The target is a vesicle transport v-SNARE N-terminal domain-containing protein from Xylariales.

Target sequence: MDPSFDEVMENLRAMQDKANEQHRAAMTEANVPLATLGREHTEAMDEADARLVGLSHFEQDAAGNSERLRSHVNEYEREIAEADRRLRSLSQSESSESGNSENGRPRGGSQ

Starting minibinder sequence: MSEEERKELELKIARHIEERMKNNYKIVKENFPEVATEKDLKEMEELLKKVKKAKKALSAARLEVKFGKIILKILKRFLEMVERKEAA

Every structure and effect described here comes from computational prediction, not from measurement.

Problem: What happens with glutamate in place of the binder's Asn31 and glutamine in place of its Met81?

Solution: The predicted effect is neutral, so the starting design remains the parent. Glu31, in the first helix, rests against target Ser56 as asparagine does. Met81, in the third helix, only grazes target Gln60, and glutamine makes no lasting contact, so there is little to lose.

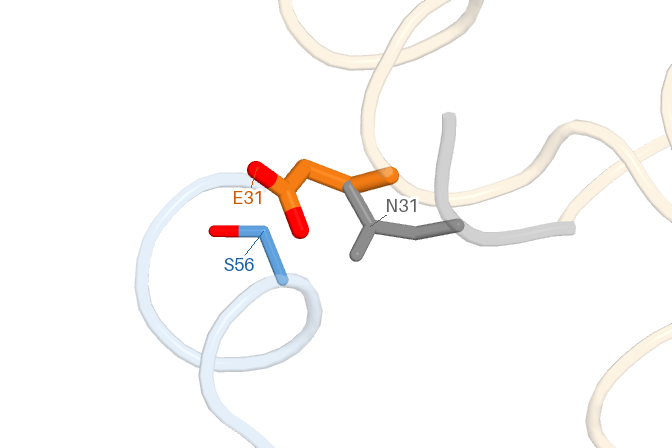
Glutamate in place of Asn31 beside target Ser56, with the old side chain gray, the new one orange and target residues blue. In every panel, a dashed line is a polar contact in that particular model; a bond that most other predictions lack is treated as absent in the text.

Problem: How does a mutant fare with glycine in place of Ala61 and glutamate in place of Lys76, both in the third helix?

Solution: It is expected to be a much weaker binder and is dropped. In the parent, Ala61 sits against target His41 and Leu87, and Lys76 forms a salt bridge with target Glu77. The mutant cannot be placed reliably on the target. Glycine may loosen the helix and glutamate may repel Glu77, but their effects cannot be separated.

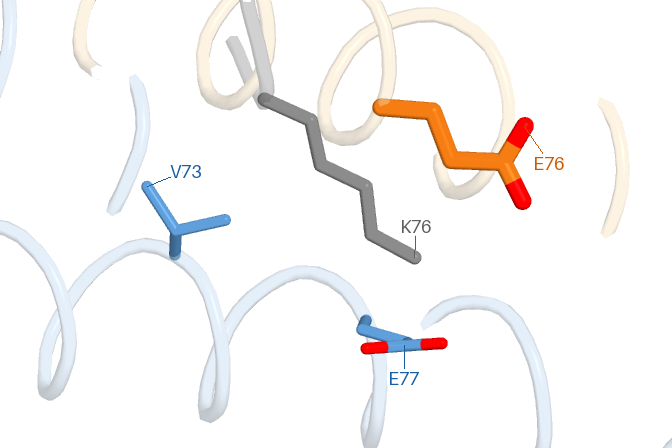
Glutamate in place of Lys76, laid onto the parent's pose near target Val73 and Glu77.

Problem: What does leucine in place of Ala57, in the third helix, do?

Solution: Predicted binding is about the same, and the parent stays. Alanine only brushes target Leu34 and Leu37, whereas leucine settles against both and against Gly38. The chemistry matches, yet the added nonpolar contact brings no evident benefit.

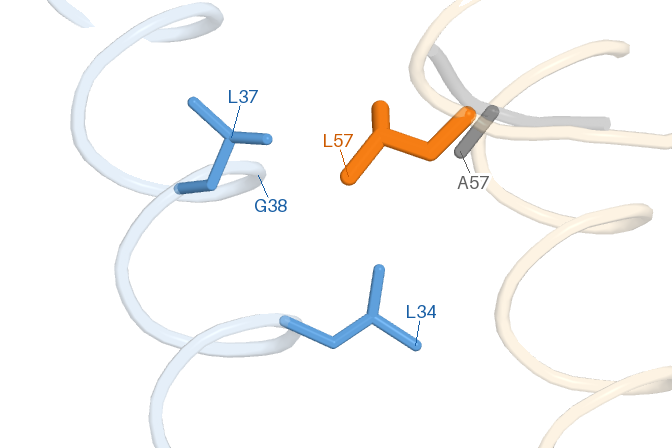
Leucine in place of Ala57, with target Leu34, Leu37 and Gly38.

Problem: What about glycine in place of Ala57?

Solution: Again the predicted effect is neutral, and the edit is left behind. Without the methyl group, only a faint contact with target Leu37 remains. Since both larger and smaller residues are tolerated, this position probably contributes little.

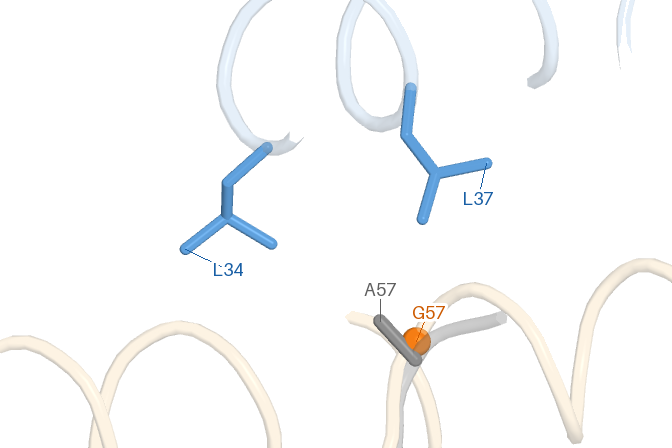
Glycine in place of Ala57, near target Leu34 and Leu37.

Problem: What follows from lysine in place of Arg20, in the first helix, and methionine in place of Ile71, in the third?

Solution: No clear change is predicted, so the parent stands. Lysine keeps arginine's salt bridges to target Asp46 and Asp49 but gives up its contact with Met45. Methionine covers target Leu52 and Tyr76, as isoleucine does. Both edits preserve the chemistry of their sites, one positively charged and one hydrophobic.

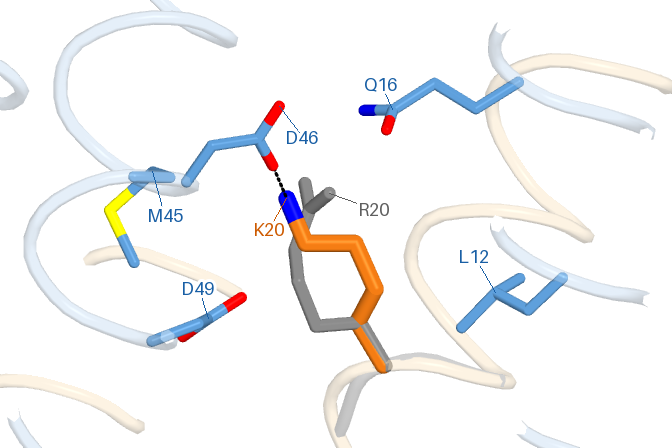
Lysine in place of Arg20, with target Met45, Asp46 and Asp49, the parent laid onto the mutant's pose.

Problem: Does phenylalanine in place of Met81 change anything?

Solution: The mutant is expected to bind about as well as the parent and is set aside. Methionine's slight touch on target Gln60 disappears, and the aromatic ring finds no steady partner. Like glutamine earlier, it seems to lie outside the interface.

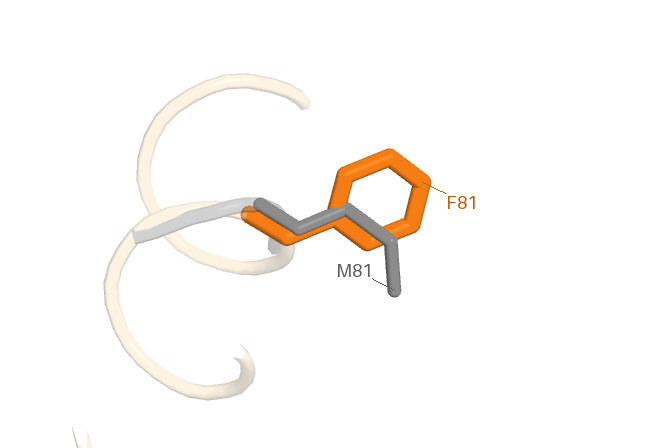
Phenylalanine in place of Met81, the parent laid onto the mutant's pose, with no target residue near enough to draw.

Problem: What is the effect of serine in place of Leu75, in the third helix?

Solution: The predicted effect is negligible, and the parent is retained. Leucine nestles among target Leu52, Leu55, Val73 and Tyr76, while the small, polar serine hardly reaches Leu55 and Val73. Such a loss would ordinarily be costly. New contacts from the binder's Phe78 and Val82 to target Phe58 may compensate, but the contacts do not fully explain the result.

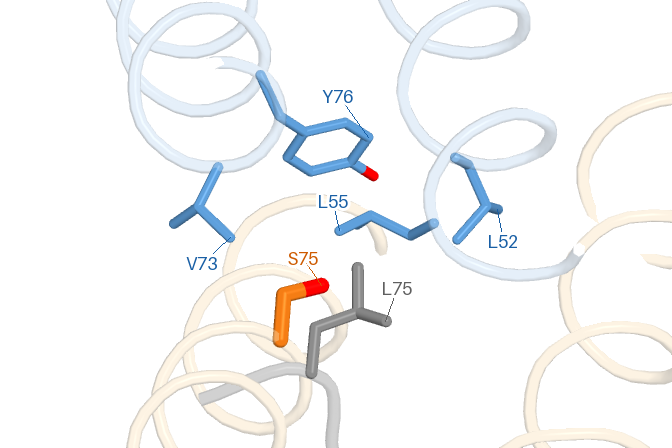
Serine in place of Leu75, among target Leu52, Leu55, Val73 and Tyr76.

Problem: How does the binder respond to tyrosine in place of Phe32, in a loop, and isoleucine in place of Ala57?

Solution: Expected binding holds level, and neither edit is kept. Phenylalanine lies against target Leu55 and Ser56, whereas the more polar tyrosine only skims them and Leu52. Isoleucine gains contact with target Leu34, Leu37 and Gly38, just as leucine does in the same position with no predicted benefit.

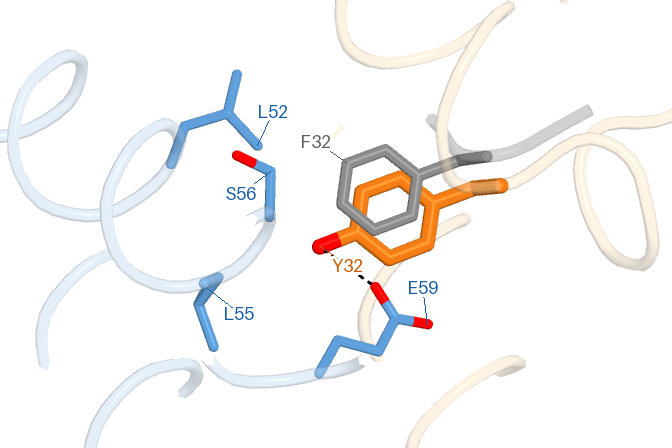
Tyrosine in place of Phe32, with target Leu52, Leu55, Ser56 and Glu59.

Problem: What comes of lysine in place of Glu19, in the first helix, and arginine in place of Leu58, in the third?

Solution: The pair is predicted to be neutral, leaving the parent unchanged. Position 19 has no stable target contact with either charge. Leu58 leans on target Leu87, while arginine only grazes Leu37, Leu90 and Ser91. The binder's Arg62 also loses its hydrogen bond to target Ser91. These contacts appear dispensable here.

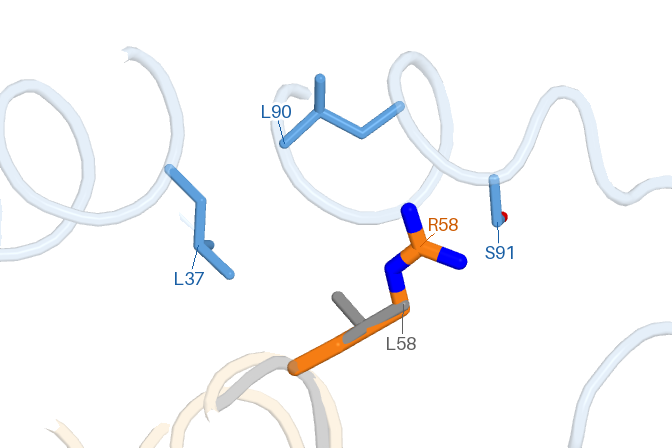
Arginine in place of Leu58, with target Leu37, Leu90 and Ser91, the parent laid onto the mutant's pose.

Problem: What happens with valine in place of Ala36, in a loop, and isoleucine in place of Val65, in the third helix?

Solution: The mutant is expected to be neither a stronger nor a weaker binder, so it is not adopted. Neither residue at position 36 engages the target. Isoleucine keeps valine's contacts with target Ala83 and Asp84 and adds His41, suggesting room for one more carbon but no need for it.

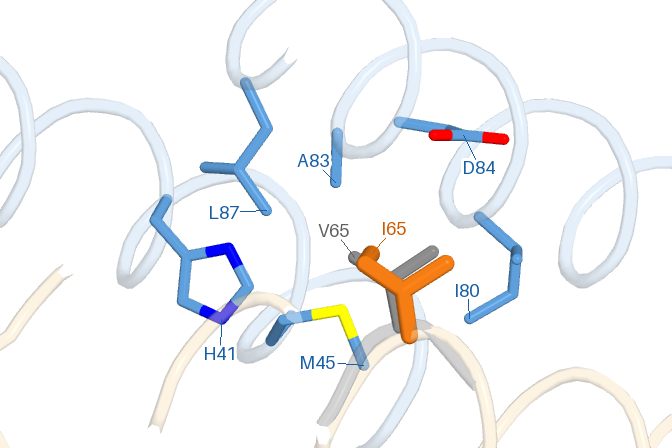
Isoleucine in place of Val65, with target residues including His41, Ala83 and Asp84.

Problem: How does a mutant fare with leucine in place of Asn24, in the first helix, and valine in place of Phe32?

Solution: The predicted effect is negative, and the parent stays. Asn24 hydrogen-bonds to target Asp49 and touches Leu52. Leucine cannot make that bond and instead puts a nonpolar group against the charged aspartate. Valine loses the ring's contacts with target Leu55 and Ser56 and scarcely reaches Glu59. Either loss, or both, could be responsible.

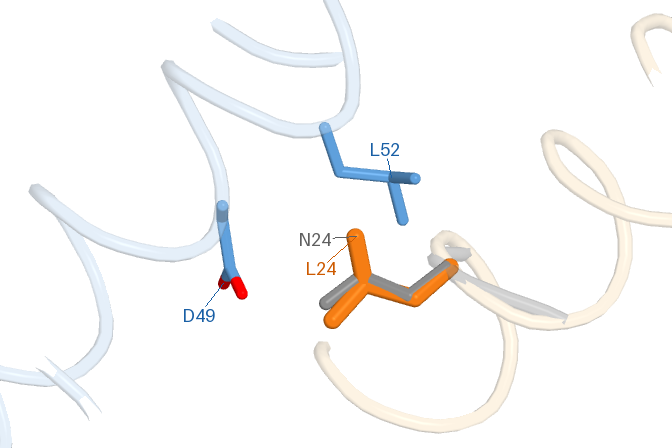
Leucine in place of Asn24, with target Asp49 and Leu52, the parent laid onto the mutant's pose.

Problem: What does lysine in place of Arg62, in the third helix, do?

Solution: Predicted binding scarcely moves, and the edit is not carried forward. Both side chains are long, positively charged hydrogen-bond donors, and both bond to target Ser91, which probably makes them interchangeable.

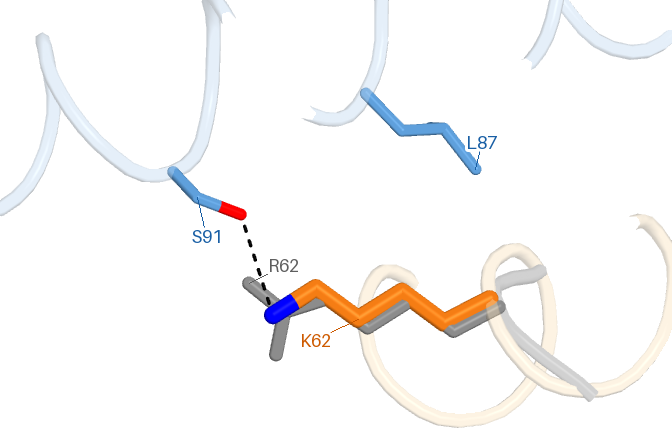
Lysine in place of Arg62, near target Leu87 and Ser91.

Problem: What is the effect of lysine in place of Arg20 on its own?

Solution: This mutant is expected to be a stronger binder and becomes the parent. The salt bridges to target Asp46 and Asp49 persist, while the contact with Met45 goes. Elsewhere, the binder's Arg62 gains contact with target Leu87, although its Glu64 comes near the like-charged Asp49. Lysine's compact charged tip may suit the aspartate pair, but the contacts give no clear reason for the gain. Met71 may have masked it in the earlier double mutant.

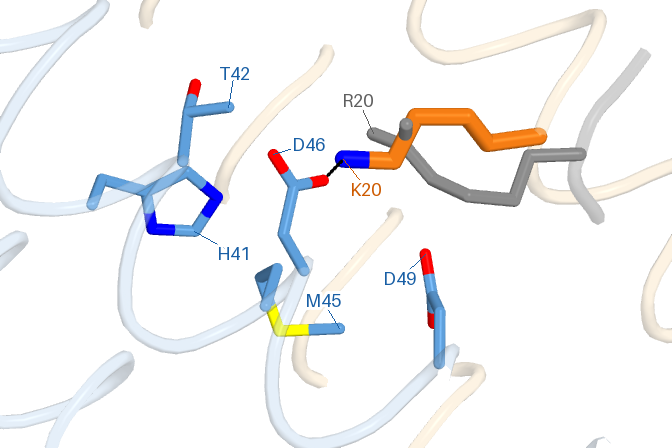
Lysine in place of Arg20, with target residues including Met45, Asp46 and Asp49.

Problem: What follows from methionine in place of Ile13, in the first helix, and methionine in place of Leu58?

Solution: The predicted effect is positive, and both edits join Lys20 in the new parent. Ile13 only just reaches target Leu37, whereas Met13 lies against both Leu34 and Leu37. Met58 keeps the contact with target Leu87 and adds Leu90. Long, flexible, nonpolar side chains plausibly fit these leucine patches well, though neither edit can be credited alone.

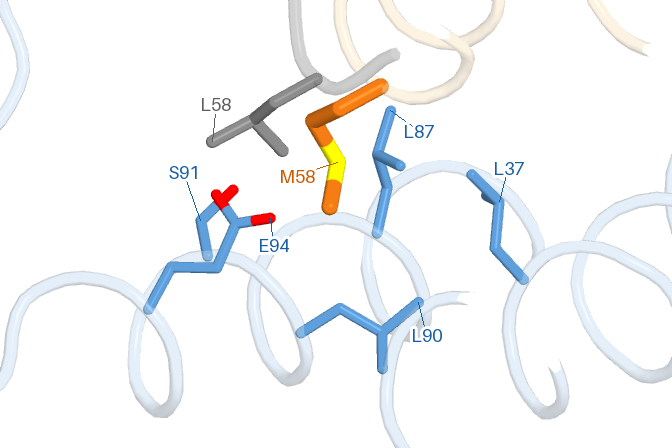
Methionine in place of Leu58, with target residues including Leu37, Leu87 and Leu90.

Problem: How does the binder respond to glutamine in place of Lys76?

Solution: No appreciable change is predicted, and the parent keeps lysine. Uncharged glutamine loses the salt bridge to target Glu77, only brushing that residue and Val73. The bridge therefore seems optional, and the large predicted loss in the earlier mutant with Glu76 more likely reflects charge repulsion, Gly61 or both.

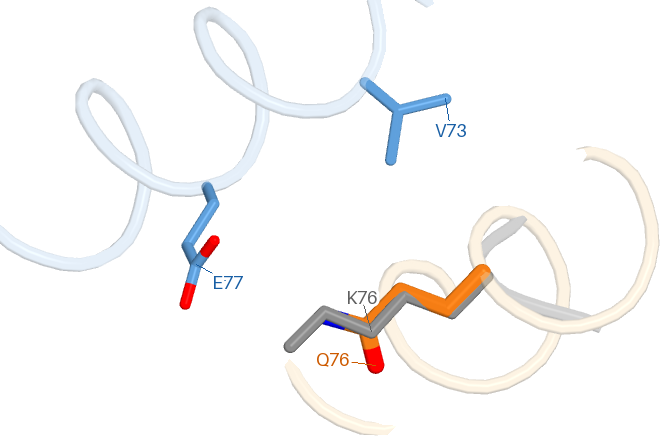
Glutamine in place of Lys76, near target Val73 and Glu77.

Problem: What happens with leucine in place of Met58 and alanine in place of Leu72, both in the third helix?

Solution: The mutant is expected to match the parent, which stays. Leu58 touches target Leu37 and Ser91, where methionine touches Leu87 and Leu90. Alanine, despite its size, still meets target Tyr76 and Glu77 as Leu72 does, suggesting that a short side chain is enough there.

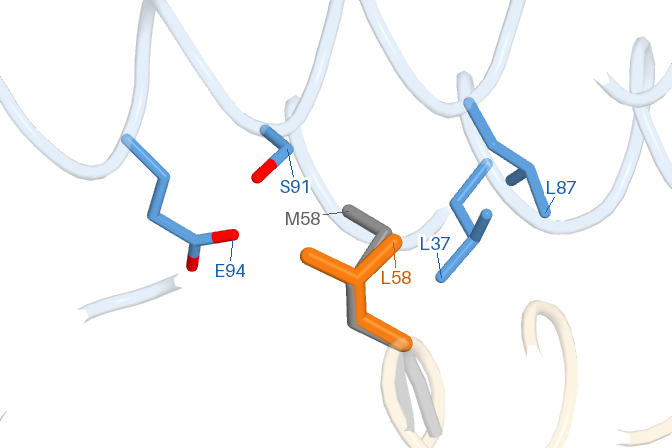
Leucine in place of Met58, with target Leu37, Leu87, Ser91 and Glu94, the parent laid onto the mutant's pose.

Problem: What about arginine in place of Asn23, in the first helix, with leucine in place of Met58?

Solution: The predicted effect is neutral, and neither edit is retained. Position 23 makes no sustained target contact before or after. Leu58 holds on to target Leu87 but loses Leu90. Two mutants now tolerate the return to leucine, hinting that Met13 matters more than Met58, although each carries a second edit.

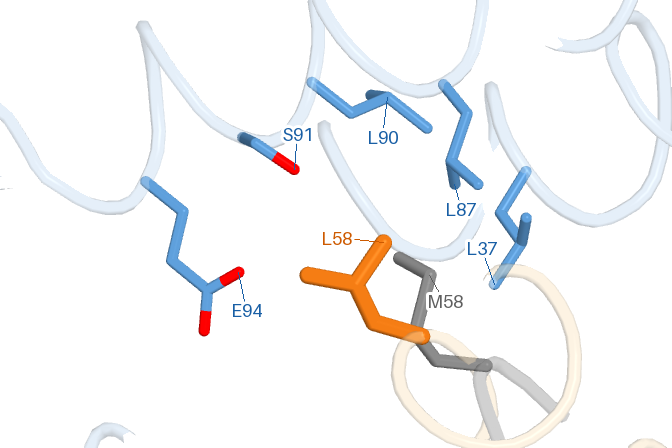
Leucine in place of Met58, with target residues including Leu87 and Leu90.

Problem: What comes of glutamine in place of Lys76 together with asparagine in place of Ala87, in the third helix?

Solution: Expected binding is much the same, so the parent stands. Glutamine again trades the salt bridge for a light touch on target Val73 and Glu77. The binder's position 87 has no steady contact as either residue, consistent with the neutral prediction for Gln76 alone.

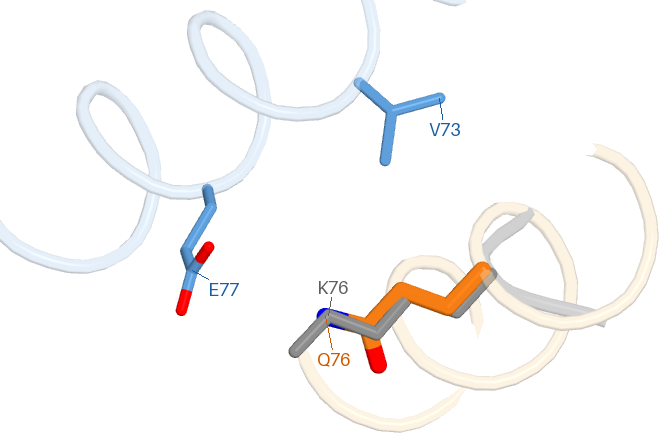
Glutamine in place of Lys76 in the double mutant, near target Val73 and Glu77.

The best design overall carries methionine in place of Ile13, lysine in place of Arg20 and methionine in place of Leu58. It is expected to be a much stronger binder than the starting design, and its interface is predicted with confidence.

Final sequence: MSEEERKELELKMARHIEEKMKNNYKIVKENFPEVATEKDLKEMEELLKKVKKAKKAMSAARLEVKFGKIILKILKRFLEMVERKEAA

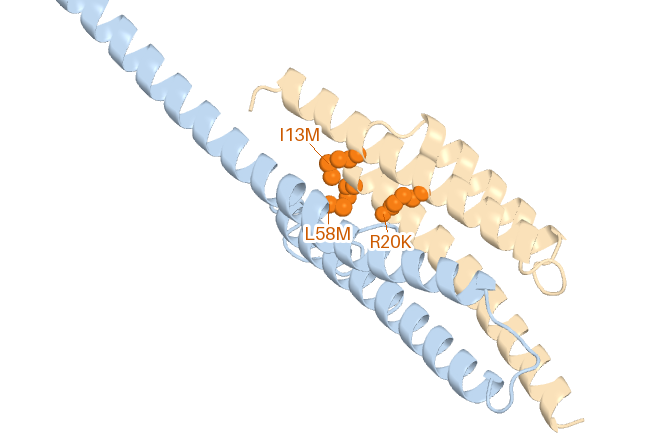
The final complex, with the target pale blue, the binder pale orange and the side chains that differ from the start as orange spheres.

The predictions favor a binder that lays its first and third helices along the target, covering nonpolar patches and pairing with nearby charges. In the first helix, they favor methionine at position 13 against target Leu34 and Leu37, and lysine at 20 against target Asp46 and Asp49. The safer choices further along are a hydrogen-bonding asparagine at 24, also facing Asp49, and an aromatic ring at loop position 32, near target Leu55 and Ser56.

In the third helix, methionine or leucine suits position 58, near target Leu87, with alanine at 61 and lysine or glutamine at 76. Nonpolar residues at 65, 71, 72, 75, 78, 79 and 82 line the modelled interface, though several tolerate changes in size. The binder's Lys69 and Glu83 pair with target Asp84 and Arg70, but their importance is untested. Extra bulk at 57 or 81 offers no predicted gain. The combinations to avoid are glycine at 61 with glutamate at 76, and leucine at 24 with valine at 32.